# Side-chain swaps in an antibody Fv against a Chitinophaga protein

The target is a Por secretion system C-terminal sorting domain-containing protein from Chitinophaga sp. CF118.

Target sequence: MYRFDGSTGLSGAAKVVVSPNPASSTLVVSTAPTSGAAKKQAASDGWDIREVRLSDKMGNLLRKQLFPAGTSRATINVEGLKPDVYILQTGNGKTFDTQQVIIAR

Starting Fv, with its heavy chain (HC) and light chain (LC) each numbered sequentially: VH: EVKLEESGGGLVQPGRSMKLSCVASGFKVSEYRANWVRQSPEKGLEWIAQILTEETNYETYYSDSVKGRFTISRDDSKSSVYLQMKNLRSEDMGIYYCTWTGSDFDNWGQGTSVTVSS VL: DVVMTQTPLSLPVSLGDQASISCRSSQSLVLLNGFIILHWYLQKPGQSPKLLIHRISNRFSGVPDRFSGSGSGTDFTLKISRVEAEDLGVYFCSQVVQNIRTFGGGTKLELK

Folding the sequences together gives this model.
């Protein structure tokens, strides 16, 4: 079972950047640089995208996608989902970064 | 109007098999995940299994208590979800509900009773 | 596995009383999941369970405002400000972690 990193969350510093938010058809999840550090430095800090989950606000899993080791940018299709608030979890194989995302059209 | 009707329960001997069905209407069934939840006096409510939609390749999830013995499946053309139960034990006894859930949607059937008795 | 423990098991009340039902998780839900998915259900006699509160404090459609939920971490509470006859039944808390669901053992709200 993954464990949530207590330094990230809905109101904390995120390990990934999600755009656009609100989204209409796709979400792009990318690893966040910490202080404008080079892309090589961000990748070497050990946070890569292995898994993305999207759930509704009730906790029902709606999308799940696995990614190869070293992934720094992931695209998730959100077509067909009703406009609402959703929960995006991005996992590195050890912990999840969790954010709220909005779908609007 | 949402309607959920479970069937297939009844009396079964330990070690035998039983298949439950749930027919849904009044909403677009293919857009929602389905679950089986059972209720017994000893254990209360217990989530059993979940099946996702076609978009997630009908991925399935099971509680540890039934993993390897129970199989959830669905047929969207018949608006139905099923639970195949093999090697039934006395602790599987209870009322089995099908449930269909989403962000603004939470509907449970009336349940079908499963009695496991020799 | 996350174990959800409800107290009390039985809560005798008079109509008009305030009622408070507790649910505790064996592990911090925010630490396991990054977001707390904690729901409350009411099962009235002879009926299947119905959702009352989702995500700790959000009332589901049609649920009266006398129902409120609160909590964080491991400790969660459902309150009913003035119990009415239609509120009698068994209350269950429920959680979801990594798409695995568990329920509390239930609290029976009943007349004295």
């Amino acid at each position: 079972m993954y464990r949530f990193d207590g330094s990230t969350g809905l109101s904390g510093a995120a390990k990934v950047v999600v755009s656009p938010n609100p989204a209409s058809s796709t979400l792009v999840v990318s690893t966040a640089p910490t202080s404008g550090a080079a892309k090589k430095q961000a990748a070497s800090d050990g946070w890569d995208i292995r898994e993305v989950r999207l759930s509704d606000k009730m906790g029902n899993l709606l999308r799940k996608q696995l990614f190869p080791a070293g992934t720094s940018r992931a695209t998730i299709n959100v077509e067909g989902l009703k406009p609402d608030v959703y929960i995006l979890q991005t996992g590195n194989g050890k912990t999840f970064d969790t954010q709220q995302v909005i779908i609007a059209r | 109007e949402v309607k959920l009707e479970e069937s297939g329960g009844g009396l079964v001997q330990p070690g035998r098999s039983m298949k439950l069905s749930c027919v849904a209407s009044g909403f677009k069934v293919s857009e929602y995940r389905a679950n089986w939840v059972r209720q017994s006096p000893e254990k209360g409510l217990e989530w059993i299994a979940q099946i996702l939609t076609e978009e997630t390749n009908y991925e399935t999830y099971y509680s540890d208590s039934v993993k390897g013995r129970f199989t959830i499946s669905r047929d969207d053309s018949k608006s139905s979800v099923y639970l195949q139960m093999k090697n039934l034990r006395s602790e599987d006894m209870g009322i089995y509900y099908c449930t269909w859930t989403g962000s603004d949607f939470d509907n449970w059937g009336q349940g079908t009773s499963v009695t496991v008795s020799s | 596995d996350v174990v959800m423990t409800q107290t009390p098991l039985s809560l005798p009340v008079s109509l008009g009383d305030q009622a408070s039902i507790s649910c505790r998780s064996s592990q911090s839900l925010v630490l396991l999941n990054g977001f707390i998915i904690l729901h409350w259900y009411l099962q009235k006699p002879g009926q299947s369970p119905k959702l009352l509160i989702h995500r700790i404090s959000n009332r589901f459609s049609g649920v009266p405002d006398r129902f409120s939920g609160s909590g964080s971490g491991t400790d969660f509470t459902l309150k009913i400000s003035r119990v009415e006859a239609e509120d009698l039944g068994v209350y269950f808390c429920s959680q979801v972690v990594q798409n695995i669901r568990t329920f509390g053992g239930g609290t029976k709200l009943e007349l004295k």

All structures and binding outcomes here are computed predictions, not assay results.

## 1. HC Y32W

The starting design is the first template. Its HC Y32, in CDR-H1, hydrogen-bonds to target K82. Predicted binding under HC Y32W is impaired, and the swap is dropped. The candidate has no reliable pose, but losing the tyrosine hydroxyl, which can accept a hydrogen bond from lysine, is a plausible cause.

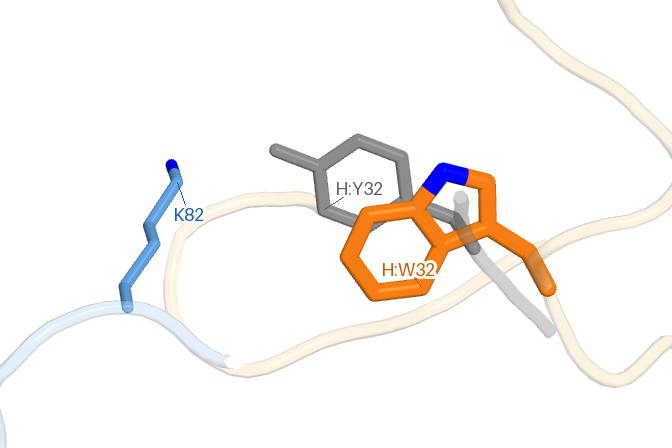
HC Y32W beside target K82, with the old side chain gray, the new one orange and target residues blue. These views use one predicted model apiece and draw its polar contacts as dashes; the text follows the consensus of the predictions, so the two can differ.

## 2. LC G34V, F35Y and R101N

In CDR-L1, LC G34 grazes target F4 and T98, while LC F35 rests against target I87. In CDR-L3, LC R101 hydrogen-bonds to target N60. Placed together in the template, these swaps shift modelled binding unfavorably and are discarded. No dependable pose emerges, and this candidate alone cannot tell us which swap is responsible.

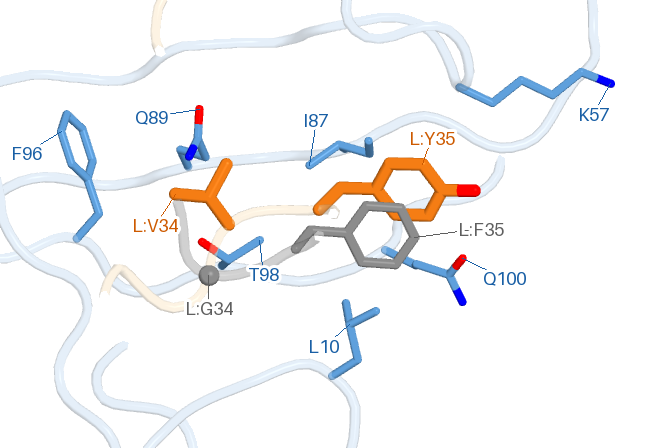
LC F35Y and G34V, laid onto the template's pose, near target I87, F96, T98 and Q100.

## 3. LC R55D

LC R55, in CDR-L2, lies against target K57. What LC R55D produces is much weaker predicted binding, so arginine stays. The candidate cannot be placed with confidence. Although aspartate complements lysine's charge, contact from arginine's long side chain may matter more here.

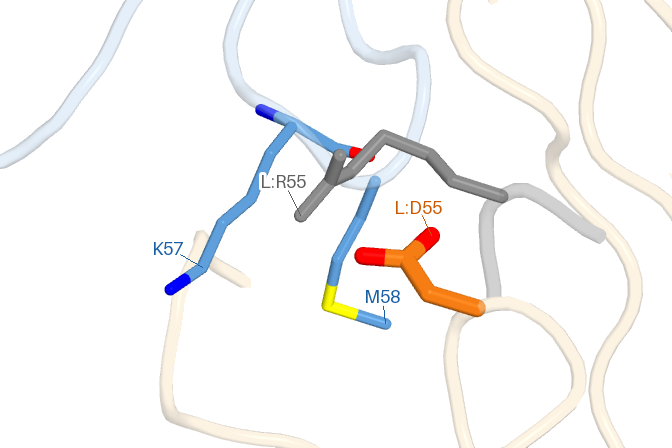
LC R55D with target K57 and M58.

## 4. LC L32I

LC L32, in CDR-L1, only brushes target Y2. Applied to the template, LC L32I is about binding-neutral in the model and is not kept. Isoleucine lightly meets target A14, D97 and T98, while HC R33 stops leaning on target L61. One set of glancing contacts replaces another, which probably explains the small effect.

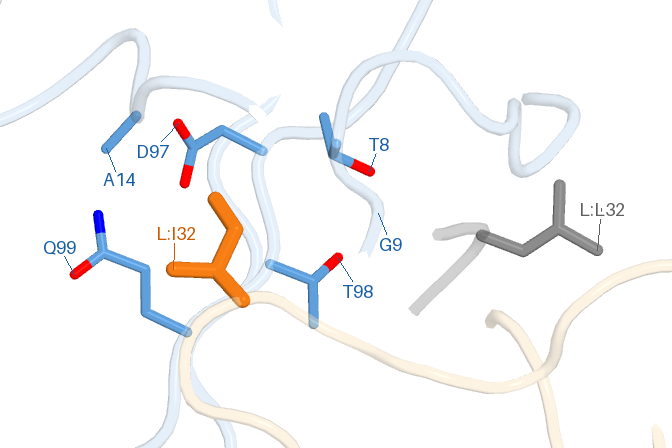
LC L32I near target A14, D97 and T98, with the old binder laid onto the new pose.

## 5. HC T101L

HC T101, in CDR-H3, hydrogen-bonds to target N60. Computed binding under HC T101L is impaired, and threonine is retained. The pose becomes uncertain. Leucine is larger and has no hydroxyl, so it likely suits this polar partner poorly.

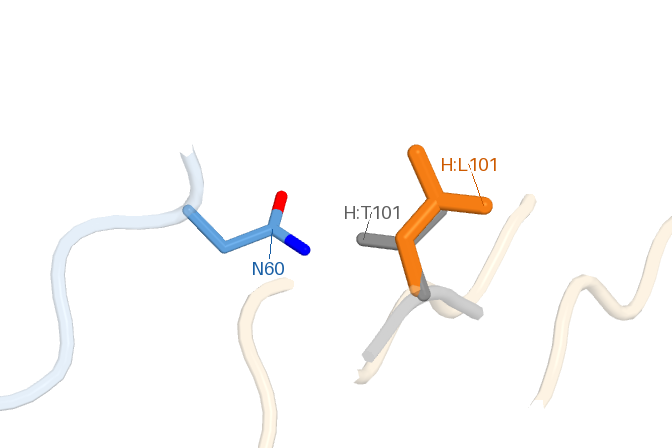
HC T101L beside target N60.

## 6. LC L31P

LC L31, in CDR-L1, makes no consistent contact with the target. LC L31P leaves predicted binding roughly where it was, and the template is unchanged. Proline settles against target T98, but that contact apparently adds little.

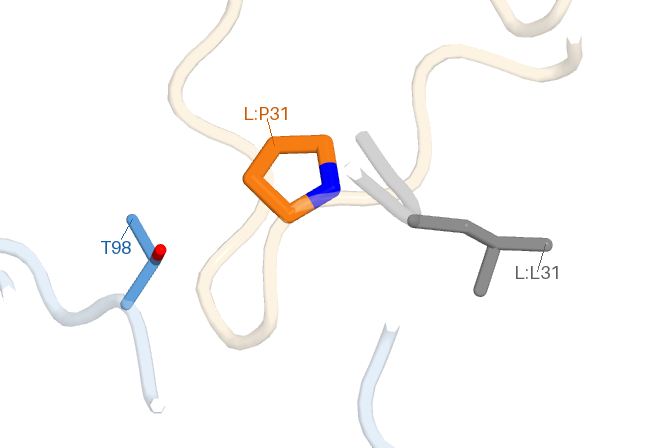
LC L31P and target T98, with the old binder laid onto the new pose.

## 7. LC G34V

This candidate isolates the swap at LC G34, which skims target F4 and T98. The result is essentially unaltered modelled binding, so glycine remains. Valine makes only faint contact with target Q100. Its tolerance here suggests that the second candidate suffers from LC F35Y, R101N or the combination.

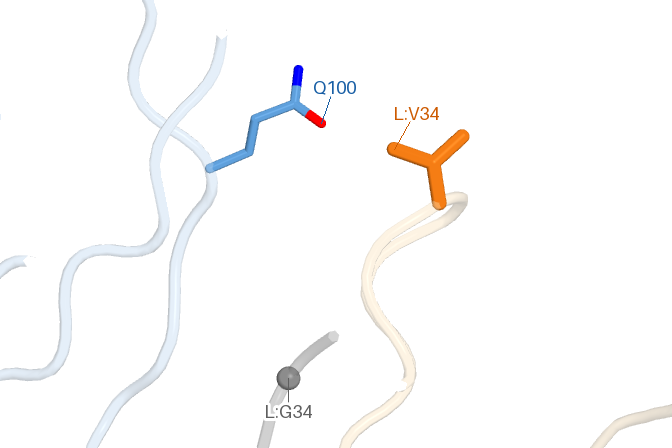
LC G34V near target Q100, with the old binder laid onto the new pose.

## 8. HC R33K

HC R33, in CDR-H1, lies along target N60 and L61 and hydrogen-bonds to the L61 backbone. Applied to the template, HC R33K disfavors predicted binding and is set aside. No trustworthy pose results. Positive charge alone seems insufficient, perhaps because lysine's single amino group reproduces the backbone hydrogen bond poorly.

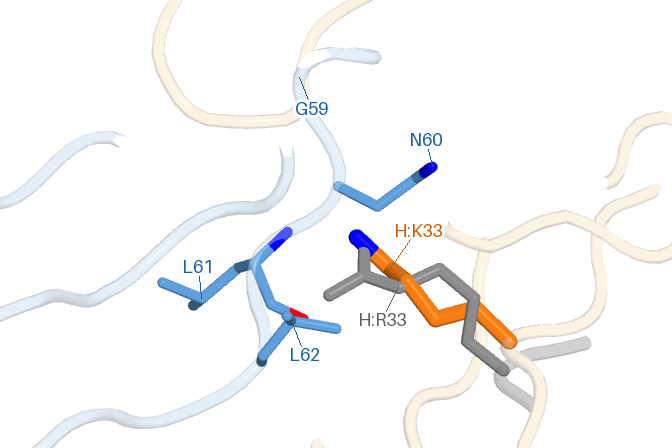
HC R33K beside target G59, N60, L61 and L62.

## 9. HC L52F

HC L52, in CDR-H2, sits against target L61. Modelled binding under HC L52F is severely impaired, and the swap is rejected. The pose is unresolved, but since both side chains are hydrophobic, the likely problem is too little room for a rigid ring.

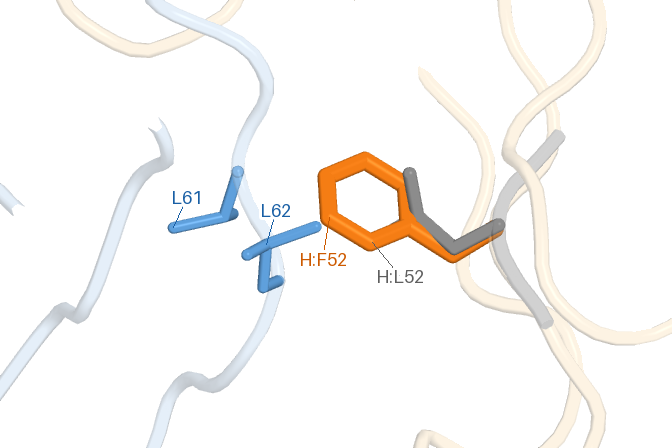
HC L52F, laid onto the template's pose, with target L61 and L62.

## 10. LC N99Q

LC N99, in CDR-L3, also touches target L61. Placed in the template, LC N99Q shifts predicted binding favorably, and this candidate becomes the template. Glutamine keeps the contact, while HC R33 moves its packing from target L61 to L62. The extra methylene may allow a more comfortable fit, though the contacts do not establish why.

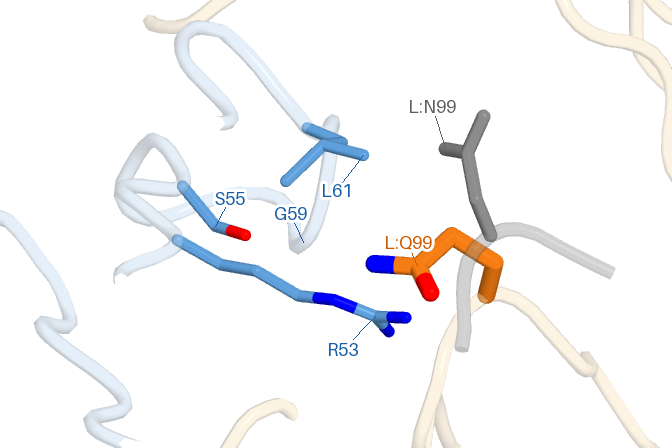
LC N99Q among target R53, S55, G59 and L61.

## 11. LC R101M

LC R101 supplies a hydrogen bond to target N60. What LC R101M produces is far weaker computed binding, so arginine is kept. The model finds no convincing pose. Methionine is long but lacks arginine's charge and hydrogen-bond donors. Asparagine at this position is also part of the second candidate, so reach and polarity may both be needed.

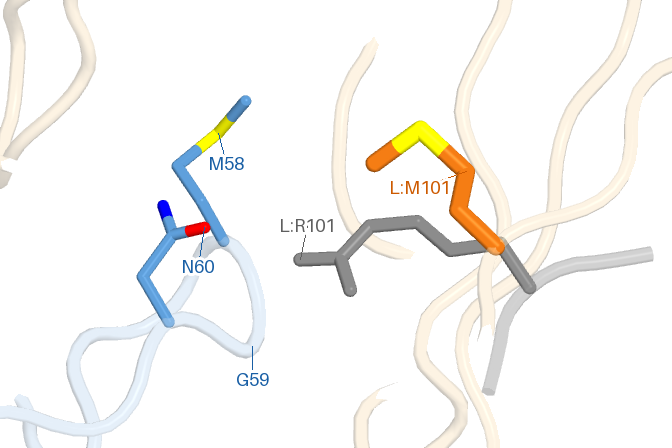
LC R101M with target M58, G59 and N60.

## 12. HC L52A

This swap shortens HC L52, the leucine against target L61. HC L52A is approximately binding-neutral in the prediction and is not carried forward.

Alanine has no stable target contact, and the pose moves. HC E31 gains a salt bridge to target K82, while HC Y32 and S103 gain hydrogen bonds to target K82 and D84, respectively. Lost are HC R33's contact with target L62, HC E59's salt bridge to target K64 and HC T101's hydrogen bond to target N60. These changes may roughly cancel. The position seems to tolerate shrinking better than growing.

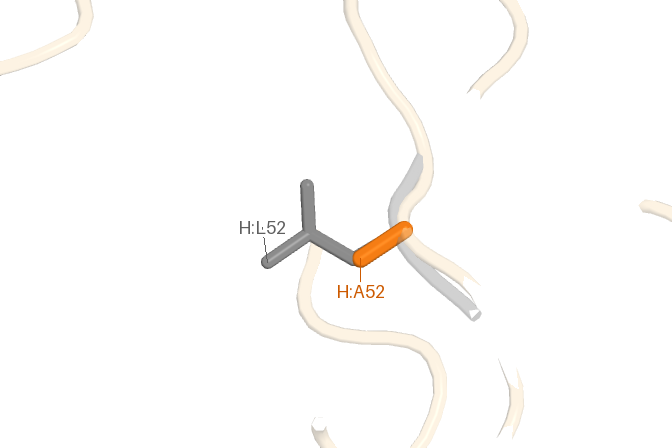
HC L52A, with the old binder laid onto the new pose and no target residue close enough to draw.

## 13. LC I37L

LC I37, in CDR-L1, contacts target K57, M58, G59 and I87. Predicted binding under LC I37L is improved, and the swap joins the template. Leucine keeps only the contacts with target G59 and I87, but HC S103 gains a hydrogen bond to target D84 and LC L51 meets target M58. Moving the branch point away from the backbone may help neighboring residues settle against the target.

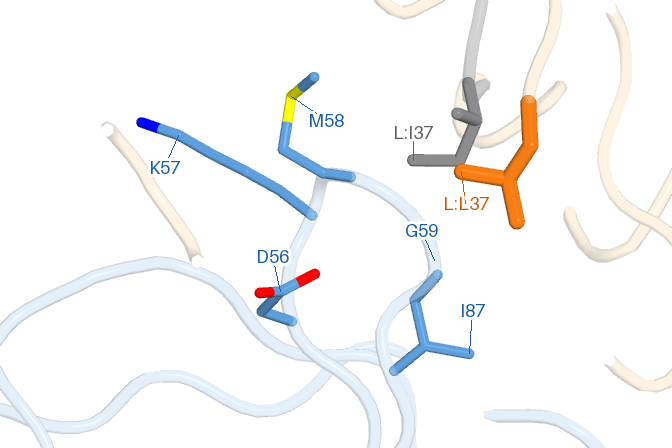
LC I37L with target D56, K57, M58, G59 and I87.

## 14. HC R33N

HC R33 now rests against target N60 and L62 and still hydrogen-bonds to the target's L61 backbone. Placed in the template, HC R33N shifts modelled binding favorably and is adopted.

Asparagine keeps just the backbone bond. HC S103 loses its bond to target D84, and HC D104 loses both a salt bridge to target K57 and an unfavorable approach to target D84. Taken with the lysine result, this suggests that hydrogen-bond geometry matters more at HC 33 than length or charge.

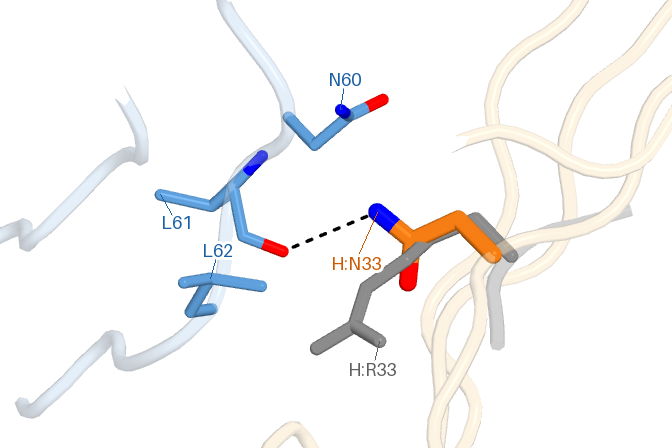
HC R33N beside target N60, L61 and L62.

## 15. HC L52V, HC D104E and LC V97R

HC L52 touches target L61, HC D104 in CDR-H3 forms a salt bridge with target K82, and LC V97 in CDR-L3 has no lasting target contact. What these swaps produce together is tighter predicted binding, and all are kept.

HC V52 preserves the contact with target L61, HC E104 pairs with target K57, and LC R97 lies against target F4. The HC G102 backbone gains a hydrogen bond to target N60, and LC L32 reaches target Q99 and Q100. LC R55 loses a hydrogen bond to the target's K57 backbone. Glutamate's longer reach and the added packing could both help, but no swap can be credited individually.

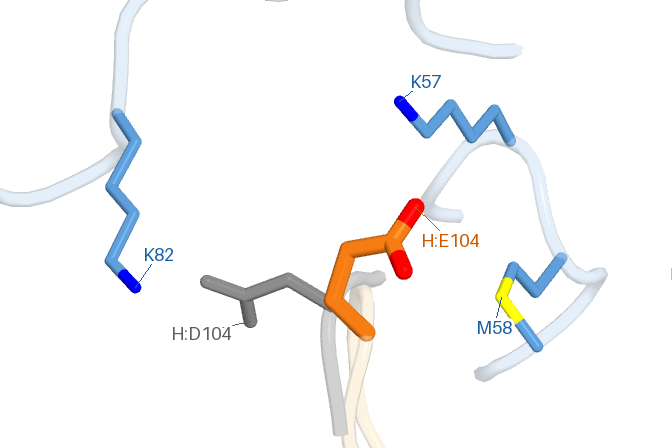
HC D104E with target K57, M58 and K82.

## The resulting design

The best design carries HC R33N, L52V and D104E with LC I37L, V97R and N99Q. It has a confidently modelled interface and is predicted to bind far better than the start.

Final sequence: VH: EVKLEESGGGLVQPGRSMKLSCVASGFKVSEYNANWVRQSPEKGLEWIAQIVTEETNYETYYSDSVKGRFTISRDDSKSSVYLQMKNLRSEDMGIYYCTWTGSEFDNWGQGTSVTVSS VL: DVVMTQTPLSLPVSLGDQASISCRSSQSLVLLNGFILLHWYLQKPGQSPKLLIHRISNRFSGVPDRFSGSGSGTDFTLKISRVEAEDLGVYFCSQVRQQIRTFGGGTKLELK

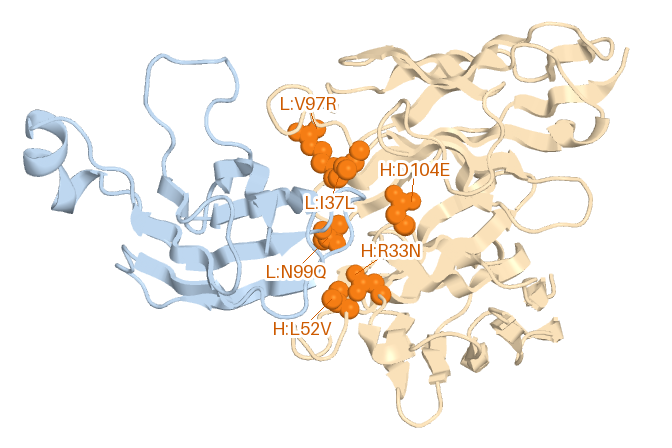
The final complex, with the target pale blue, the binder pale orange and side chains that differ from the start as orange spheres.

## What the target wants

The predictions favor a binder centered on the target's D56–L61 loop. Target N60 takes hydrogen bonds from HC T101, the HC G102 backbone and LC R101, while HC N33 and LC H39 bond to the backbones of target L61 and M58. The side chain of target L61 suits compact aliphatic contact from HC 52, alongside HC Y61 and LC Q99.

Around this loop, hydrophobic LC F35 and L37 cover target I87, and HC E55, E59 and E104 offer negative charge to target R63, K64 and K57, respectively. Of these, LC F35, HC E55 and HC E59 are not tested individually. LC 31, 32 and 34 tolerate the swaps tried.

The predictions argue against nonpolar replacements at HC 101 or LC 101, an aromatic ring at HC 52, tryptophan at HC 32 and lysine at HC 33. They also favor arginine over aspartate at LC 55, despite the neighboring target K57, so charge matching alone is a poor guide there.